Scientist: How does a small helical binder cover a surface where methionine, leucine, valine and alanine lie among charged and polar side chains? That is the problem at this site on aldehyde dehydrogenase (NAD+) from Pedobacter.

The target sequence is: MPAKGKIITSDGDLEKAAGIIVREKFLHAGQHCAAPDYVLVQEKQKNAFVAQLMLKTRDLYLENSYELNMDRYCRIKNDVHFERLRQILNNAVRQGAAMVMGGTFNAPERIFHPTIFTDVPDEREILKEEIFGPILFVLTYQHMDELVHHSDLNADLTTGR

The starting minibinder, 73 residues long, is: MSFSPKIIIEIILQLAEKILKQLKKFGEKDKKEIKKKAMKELEKIYKEVKKKNPDSREIKRLYEILLDAIESL

Co-folded model of the target and the binder:
């Protein structure tokens, strides 16, 4: 299954969009088919949007500012999938993507923290397959016509309105 | 011994949340002065955190993200 994305229009409300993305992404730790694997945001709005993603994730899923609220969050379903997610994380770090939140886990308990990457050097690897876990990639565009050139995109335009 | 990056990041995020909520309350005329003051306070905190964590790319990245977020409002 190819990766699933959301497109944030430049005239949208970034705080509202971030709330929607965080809820859709981290529900069940991303283990559902509607969870976005990446989000596309205008380059000049990237940091403002990322800040909102971090704040919304903290508010919804963290207790005491940094511990997971396990009443609202869940474990990865099995060890095979957990290891697959660890490899996705390791590959993103190795390739130089910027990890702005998360990146920690508890393997015996199969707990994988909500994780957000930006500044992704090689988007094609991310687009290849569905993540089905709590790792979100923030990608950018400058102009909407760039999105036509991403013919491999499986993305919706409705987020952030 | 240095501060935990998680604790430092949370302190900075709490400040940023207060600043961003405050900026939403004010009209465009007042926002310019509030942004200037907020960015100055964020810089003070960043400088103190940087003294104890001089090579942390995570803390620098967070500072830059929040600075741009404040400026954009």
């Amino acid at each position: 299954m190819p990766a699933k994305g959301k497109i944030i229009t430049s005239d949208g409300d970034l705080e509202k969009a971030a709330g929607i993305i965080v809820r859709e992404k981290f529900l069940h730790a991303g283990q559902h088919c509607a969870a976005p694997d990446y989000v596309l945001v205008q380059e000049k709005q990237k940091n403002a949007f990322v800040a909102q993603l971090m704040l919304k994730t903290r508010d919804l899923y963290l207790e005491n500012s940094y511990e997971l609220n396990m009443d609202r969050y869940c474990r990865i379903k099995n060890d095979v999938h957990f290891e697959r997610l660890r490899q996705i994380l390791n590959n993103a770090v190795r390739q130089g993507a910027a990890m702005v939140m998360g990146g920690t886990f508890n393997a015996p308990e199969r707990i994988f923290h909500p994780t957000i990457f930006t500044d992704v050097p090689d988007e094609r690897e991310i687009l290849k397959e569905e993540i089905f876990g709590p790792i979100l990639f923030v990608l950018t565009y400058q102009h909407m016509d760039e999105l036509v050139h991403h013919s491999d995109l499986n993305a919706d335009l409705t987020t952030g309105r | 011994m240095s501060f935990s990056p998680k604790i430092i990041i949370e302190i900075i995020l709490q400040l940023a949340e207060k600043i961003l909520k405050q900026l939403k309350k004010f009209g465009e005329k007042d926002k310019k002065e509030i942004k200037k003051k907020a960015m100055k306070e964020l810089e003070k905190i960043y400088k103190e955190v940087k003294k104890k964590n001089p090579d942390s790319r995570e803390i620098k990245r967070l500072y830059e993200i929040l600075l741009d977020a404040i400026e954009s409002l």

Colleague: It meets the site with its first and third helices. Every structure and effect here comes from a structure prediction model, with no binding measurements behind it. Each variant is compared with the parent sequence, meaning the best design so far.

Scientist: What comes of Q to G at position 14 of the binder, with E to D at position 64?

Colleague: Q14, in helix 1, grazes target R58 and S65, and E64, in helix 3, grazes target N47. Predicted binding is essentially unchanged, so the parent sequence stays. Faint contacts with R58 and N47 remain, though binder E10 loses its hydrogen bond to S65. Both positions seem peripheral.

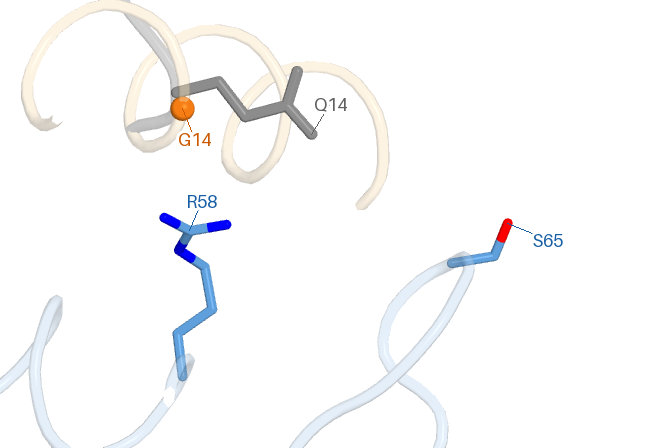
Q to G at position 14 near target R58 and S65, with the old side chain gray, the new residue orange and target residues blue. Here and below, any dashes link polar atoms that lie close in one sampled model; the text goes by what most predictions agree on, which may be fewer bonds.

Scientist: And D to T at position 68?

Colleague: D68, in helix 3, rests against target N47 and hydrogen-bonds to it. The substitution is predicted to impair binding and is dropped. No reliable pose emerges, so losing that bond is only a possible cause.

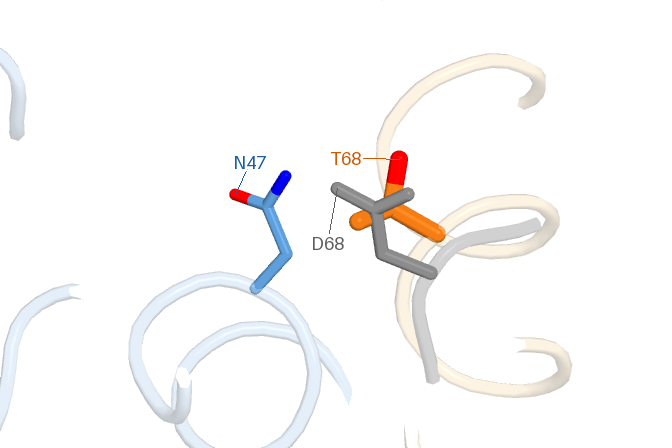
D to T at position 68, beside target N47.

Scientist: What about R to M at position 61 with I to A at position 65?

Colleague: R61 lies against target A98 and V100, while I65 covers target N47, V50, A51 and V100. This variant is expected to be a much weaker binder and is discarded. Its placement is uncertain. Alanine may leave a hydrophobic gap, but either substitution could be responsible.

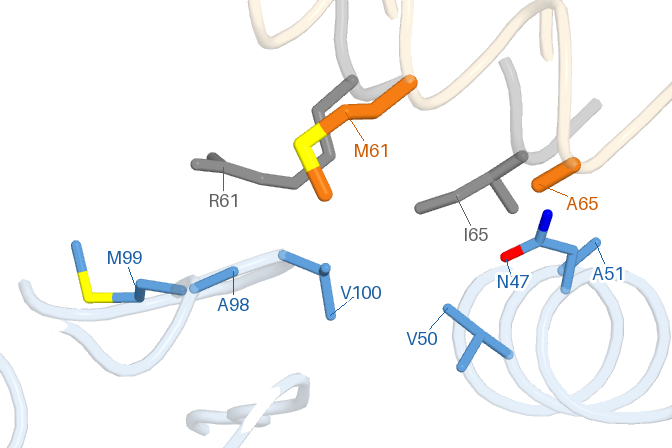
R to M at position 61 and I to A at position 65, near target V50, A51 and V100.

Scientist: I to E at position 7, with E to D at position 10?

Colleague: I7 has no stable contact, while E10 makes a salt bridge with target R58 and a hydrogen bond to target S65. The predicted effect is positive, and both are kept. D10 preserves those links, and both new residues touch target Y66, whose broad ring may supply the gain.

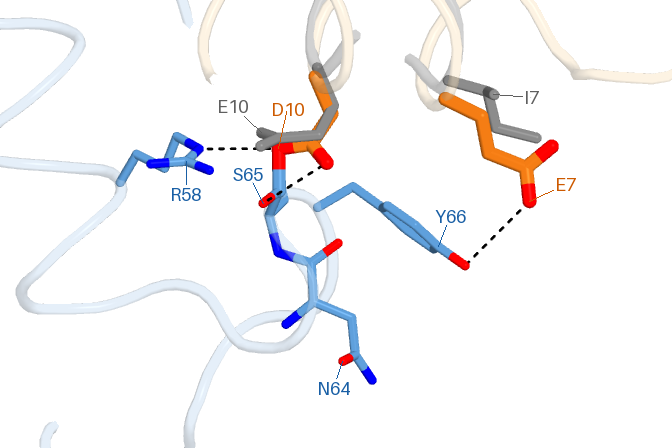
I to E at position 7 and E to D at position 10, near target R58, S65 and Y66.

Scientist: How does R to T at position 61 fare?

Colleague: In this parent sequence, R61 leans on target A98. The substitution is computed to be unfavorable, so arginine stays. Threonine only brushes target V100 and is probably too short to lie along that strand.

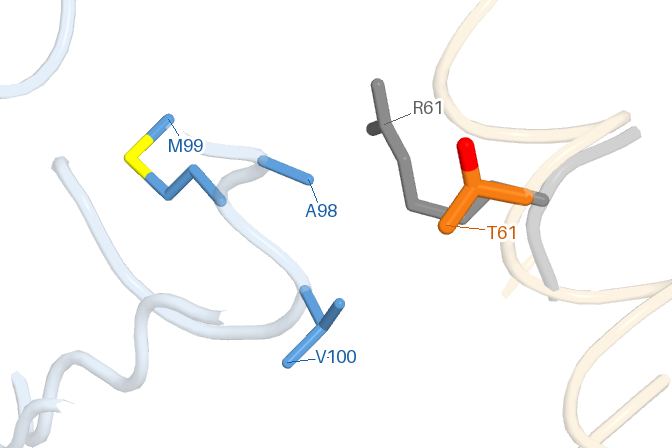
R to T at position 61, by target A98, M99 and V100.

Scientist: And L to V at position 62?

Colleague: L62 sits against target M54. Valine is predicted to improve binding and is carried forward. It still meets M54, as binder I65 now does, while binder L66 reaches target A51 and binder K6 hydrogen-bonds to target T104. The smaller side chain may let the helices settle closer.

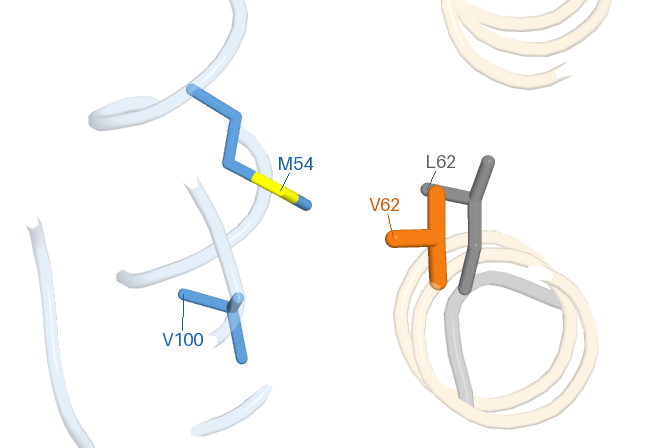
L to V at position 62, near target M54 and V100.

Scientist: What of E to Q at position 7 with L to F at position 13?

Colleague: E7 touches target Y66, and L13, in helix 1, touches target M54, L55 and R58. By the model, this variant is far less likely to bind, and it is set aside. The new residues keep those partners, but binder R61, I65 and L66 each lose a contact. Perhaps the rigid ring props helix 3 away.

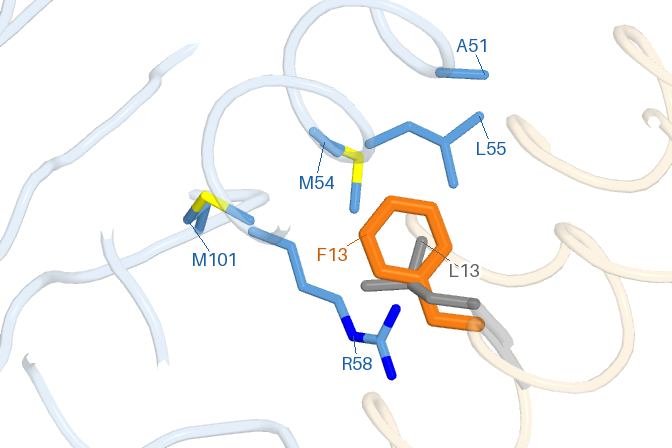
L to F at position 13, among target M54, L55 and R58.

Scientist: Suppose L to F at position 13 comes with K to F at position 24?

Colleague: L13 has the same partners, and K24 forms a salt bridge with target E15. The predicted effect is strongly negative, so neither is kept. There is no dependable pose to inspect, but phenylalanine cannot form that bridge, and it may crowd position 13.

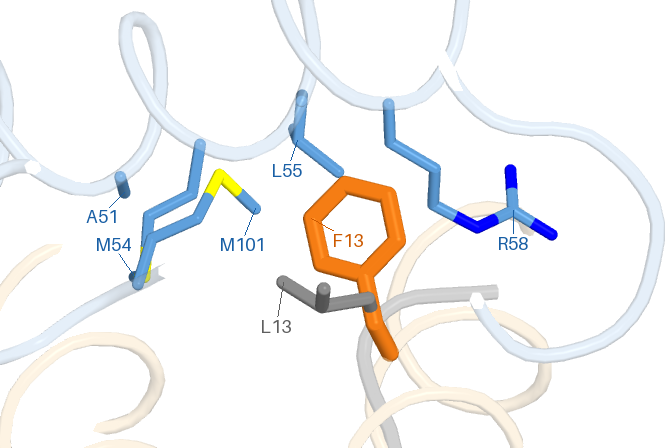
L to F at position 13, laid onto the earlier design's pose near target M54, L55 and R58.

Scientist: L to I at position 13, with D to Y at position 68?

Colleague: L13 again contacts target M54, L55 and R58, and D68 bonds to target N47. The pair is predicted to impair binding severely and is dropped. With the pose unresolved, I can only suspect awkward branching at 13 or a lost hydrogen bond at 68.

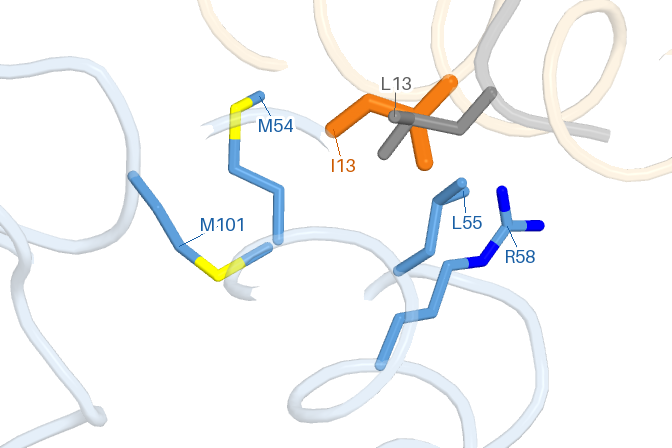
L to I at position 13, near target M54, L55 and R58.

Scientist: And D to G at position 68 alone?

Colleague: This removes the side chain bonded to target N47. The variant is expected to be a weaker binder, so aspartate stays. Glycine hardly reaches N47, and binder I65 leaves target M54. The missing bond and glycine's low helix propensity may both contribute.

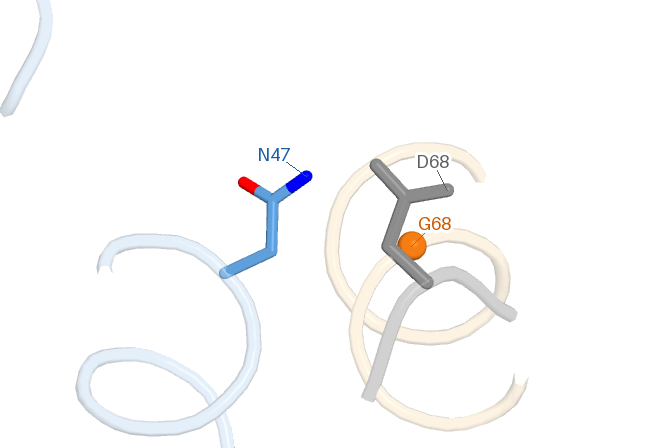
D to G at position 68, beside target N47.

Scientist: What does L to F at position 66 do?

Colleague: L66, in helix 3, touches target A51. The substitution is computed to be favorable and joins the parent sequence. F66 spans target A51, M54 and L55, although binder L13 and I65 lose contact with M54. The ring plausibly covers this hydrophobic patch more fully.

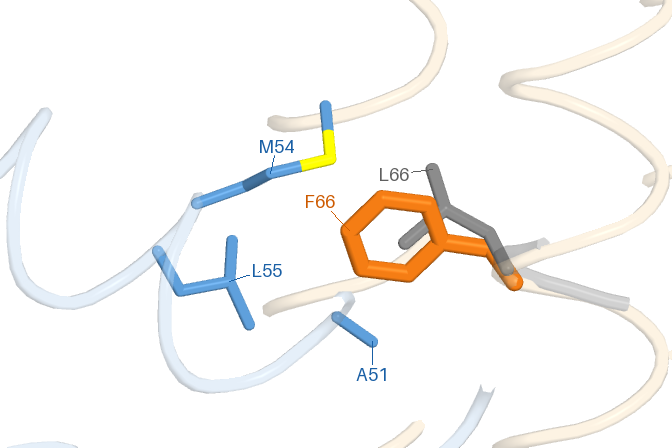
L to F at position 66, by target A51, M54 and L55.

Scientist: E to Q at position 58?

Colleague: E58 has no consistent partner. The predicted effect is neutral, and glutamine is not adopted. It only skims target M99, V100 and M101, while binder V62 replaces R61 against V100 and binder L13 regains target M54. These shifts may cancel out.

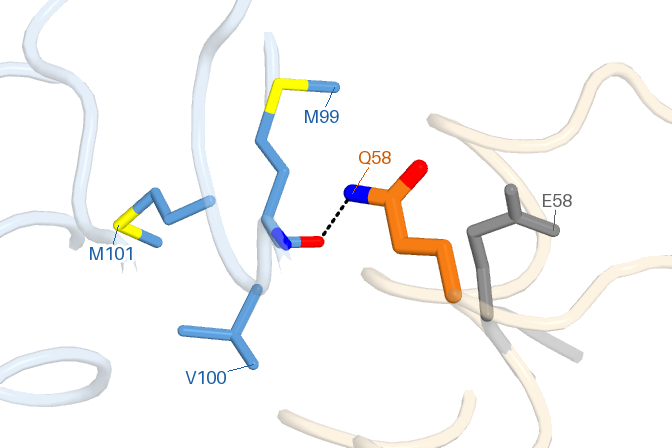
E to Q at position 58, near target M99, V100 and M101.

Scientist: How about F to L at position 66 with D to N at position 68?

Colleague: F66 covers target A51, M54 and L55, and D68 bonds to target N47. A much weaker binder is expected, so the parent sequence stands. Leucine reaches only A51, asparagine touches N47 without the hydrogen bond, and binder K6 loses its bond to target T104. The losses probably add up.

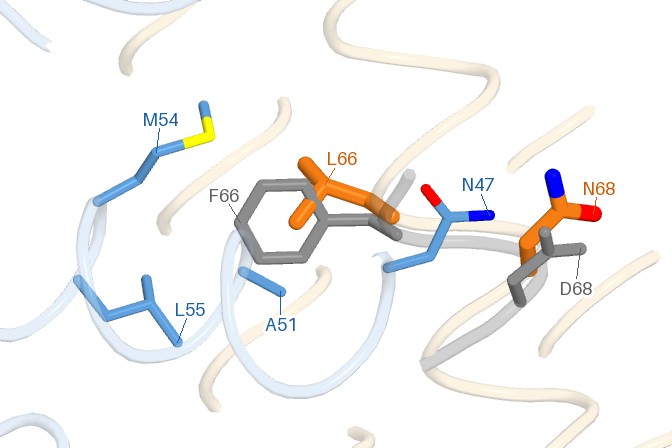
F to L at position 66 and D to N at position 68, near target N47, A51, M54 and L55.

Scientist: V to T at position 62, with D to I at position 68?

Colleague: V62 rests on target M54, and D68 bonds to target N47. The pair is computed to be highly unfavorable and is rejected. Threonine scarcely meets M54, isoleucine touches N47 without bonding, and binder K6 again loses its bond. Polarity seems mismatched at both positions.

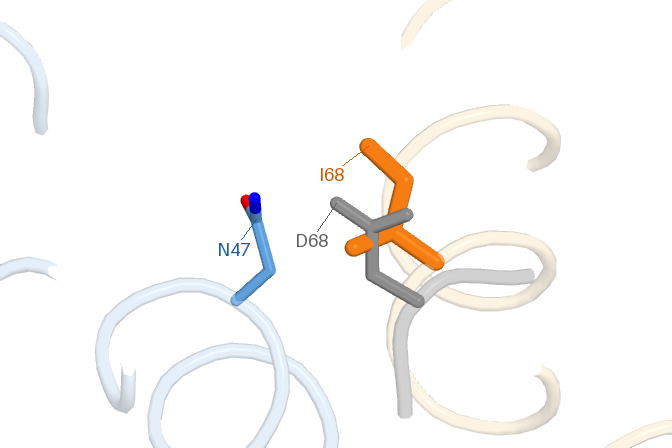
D to I at position 68, beside target N47.

Scientist: And K to I at position 6 with A to K at position 69?

Colleague: K6 hydrogen-bonds to target T104, and A69 sits on target A48. The model makes this variant less likely to bind, and neither substitution is kept. I6 touches target Y66 and T104, and K69 touches target A48 and A51. However, binder L13 and E17 leave target L55, and binder R61 leaves target A98 and nears the like charge of target K46. The long lysine may displace the binder.

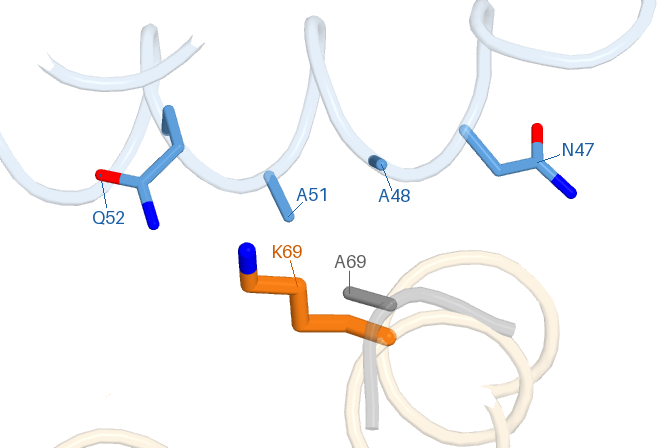
A to K at position 69, near target A48 and A51.

Scientist: What about K to A at position 6?

Colleague: K6 starts with that bond to target T104. Predicted binding stays about level, and lysine remains. Alanine touches target Y66 instead, which suggests the bond is dispensable.

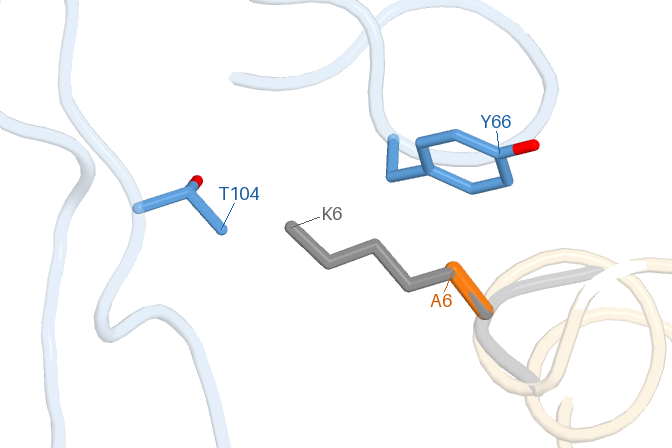
K to A at position 6, by target Y66 and T104.

Scientist: P to K at position 54, with L to Q at position 73?

Colleague: Both are binder loop residues with no lasting target contact. The predicted effect is positive, and both are carried forward. Neither new residue engages the target steadily, so the contacts do not explain the gain.

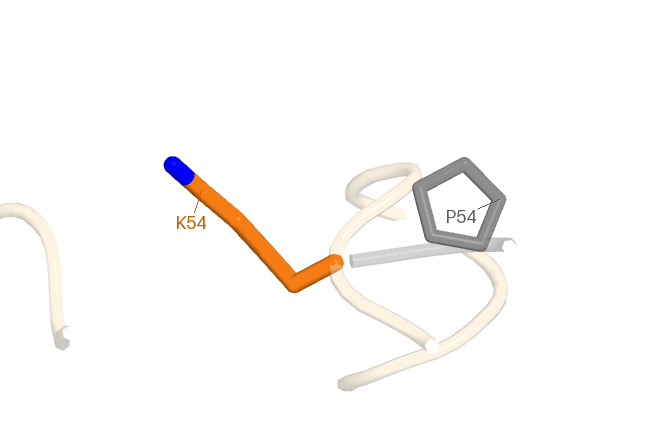
P to K at position 54, with the old binder laid onto the new pose and no target residue close enough to draw.

Scientist: And L to M at position 13 with S to T at position 72?

Colleague: L13 now touches target L55 and R58, while S72 grazes target A48. This variant is expected to be a stronger binder, and both are kept. M13 adds target M54, while T72 still only grazes A48. Flexible methionine may fit well beside binder F66, though its effect is not isolated.

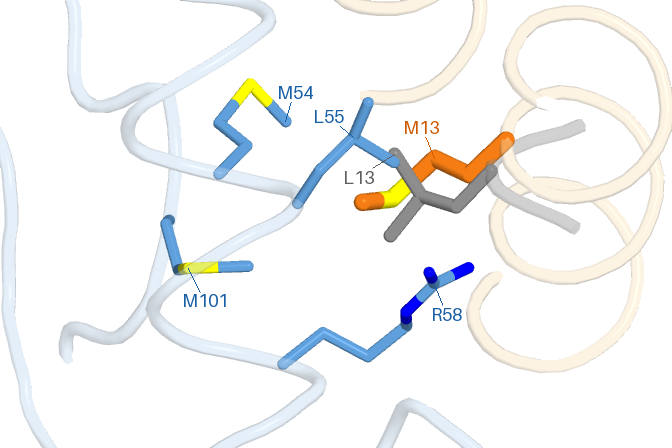
L to M at position 13, among target M54, L55 and R58.

Scientist: Which design is best overall?

Colleague: That last variant, which is predicted to bind far better than the starting design and has a confidently modelled interface. It carries E7, D10, M13, K54, V62, F66, T72 and Q73.

Its sequence is: MSFSPKEIIDIIMQLAEKILKQLKKFGEKDKKEIKKKAMKELEKIYKEVKKKNKDSREIKRVYEIFLDAIETQ

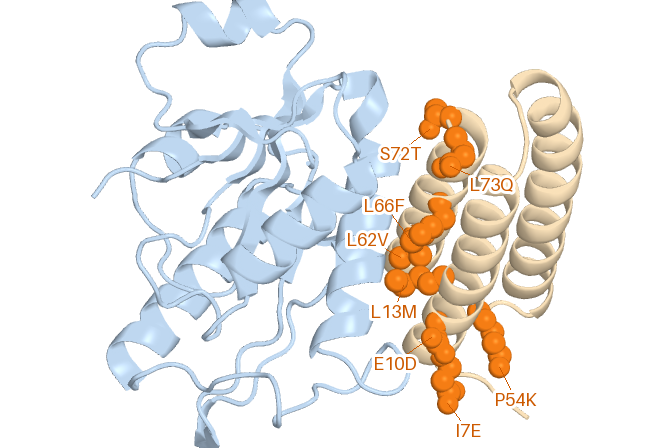
The final complex, with the target pale blue, the binder pale orange and side chains that differ from the start as orange spheres.

Scientist: So what does this target want from a binder?

Colleague: The predictions favor a hydrophobic center over target A51, M54, L55 and V100, built from flexible M13, compact V62, branched I65 and aromatic F66. Around it they favor polar partners: D68 for target N47, D10 for target S65, E17 for target R58 and K24 for target E15. Binder K6 and E7 rest against target Y66, and the long R61 reaches the backbone of target M99.

They argue against replacing D68 or shortening R61. Phenylalanine or isoleucine at 13, threonine at 62, alanine at 65 and lysine at 69 also look best avoided, although each appears only alongside another substitution.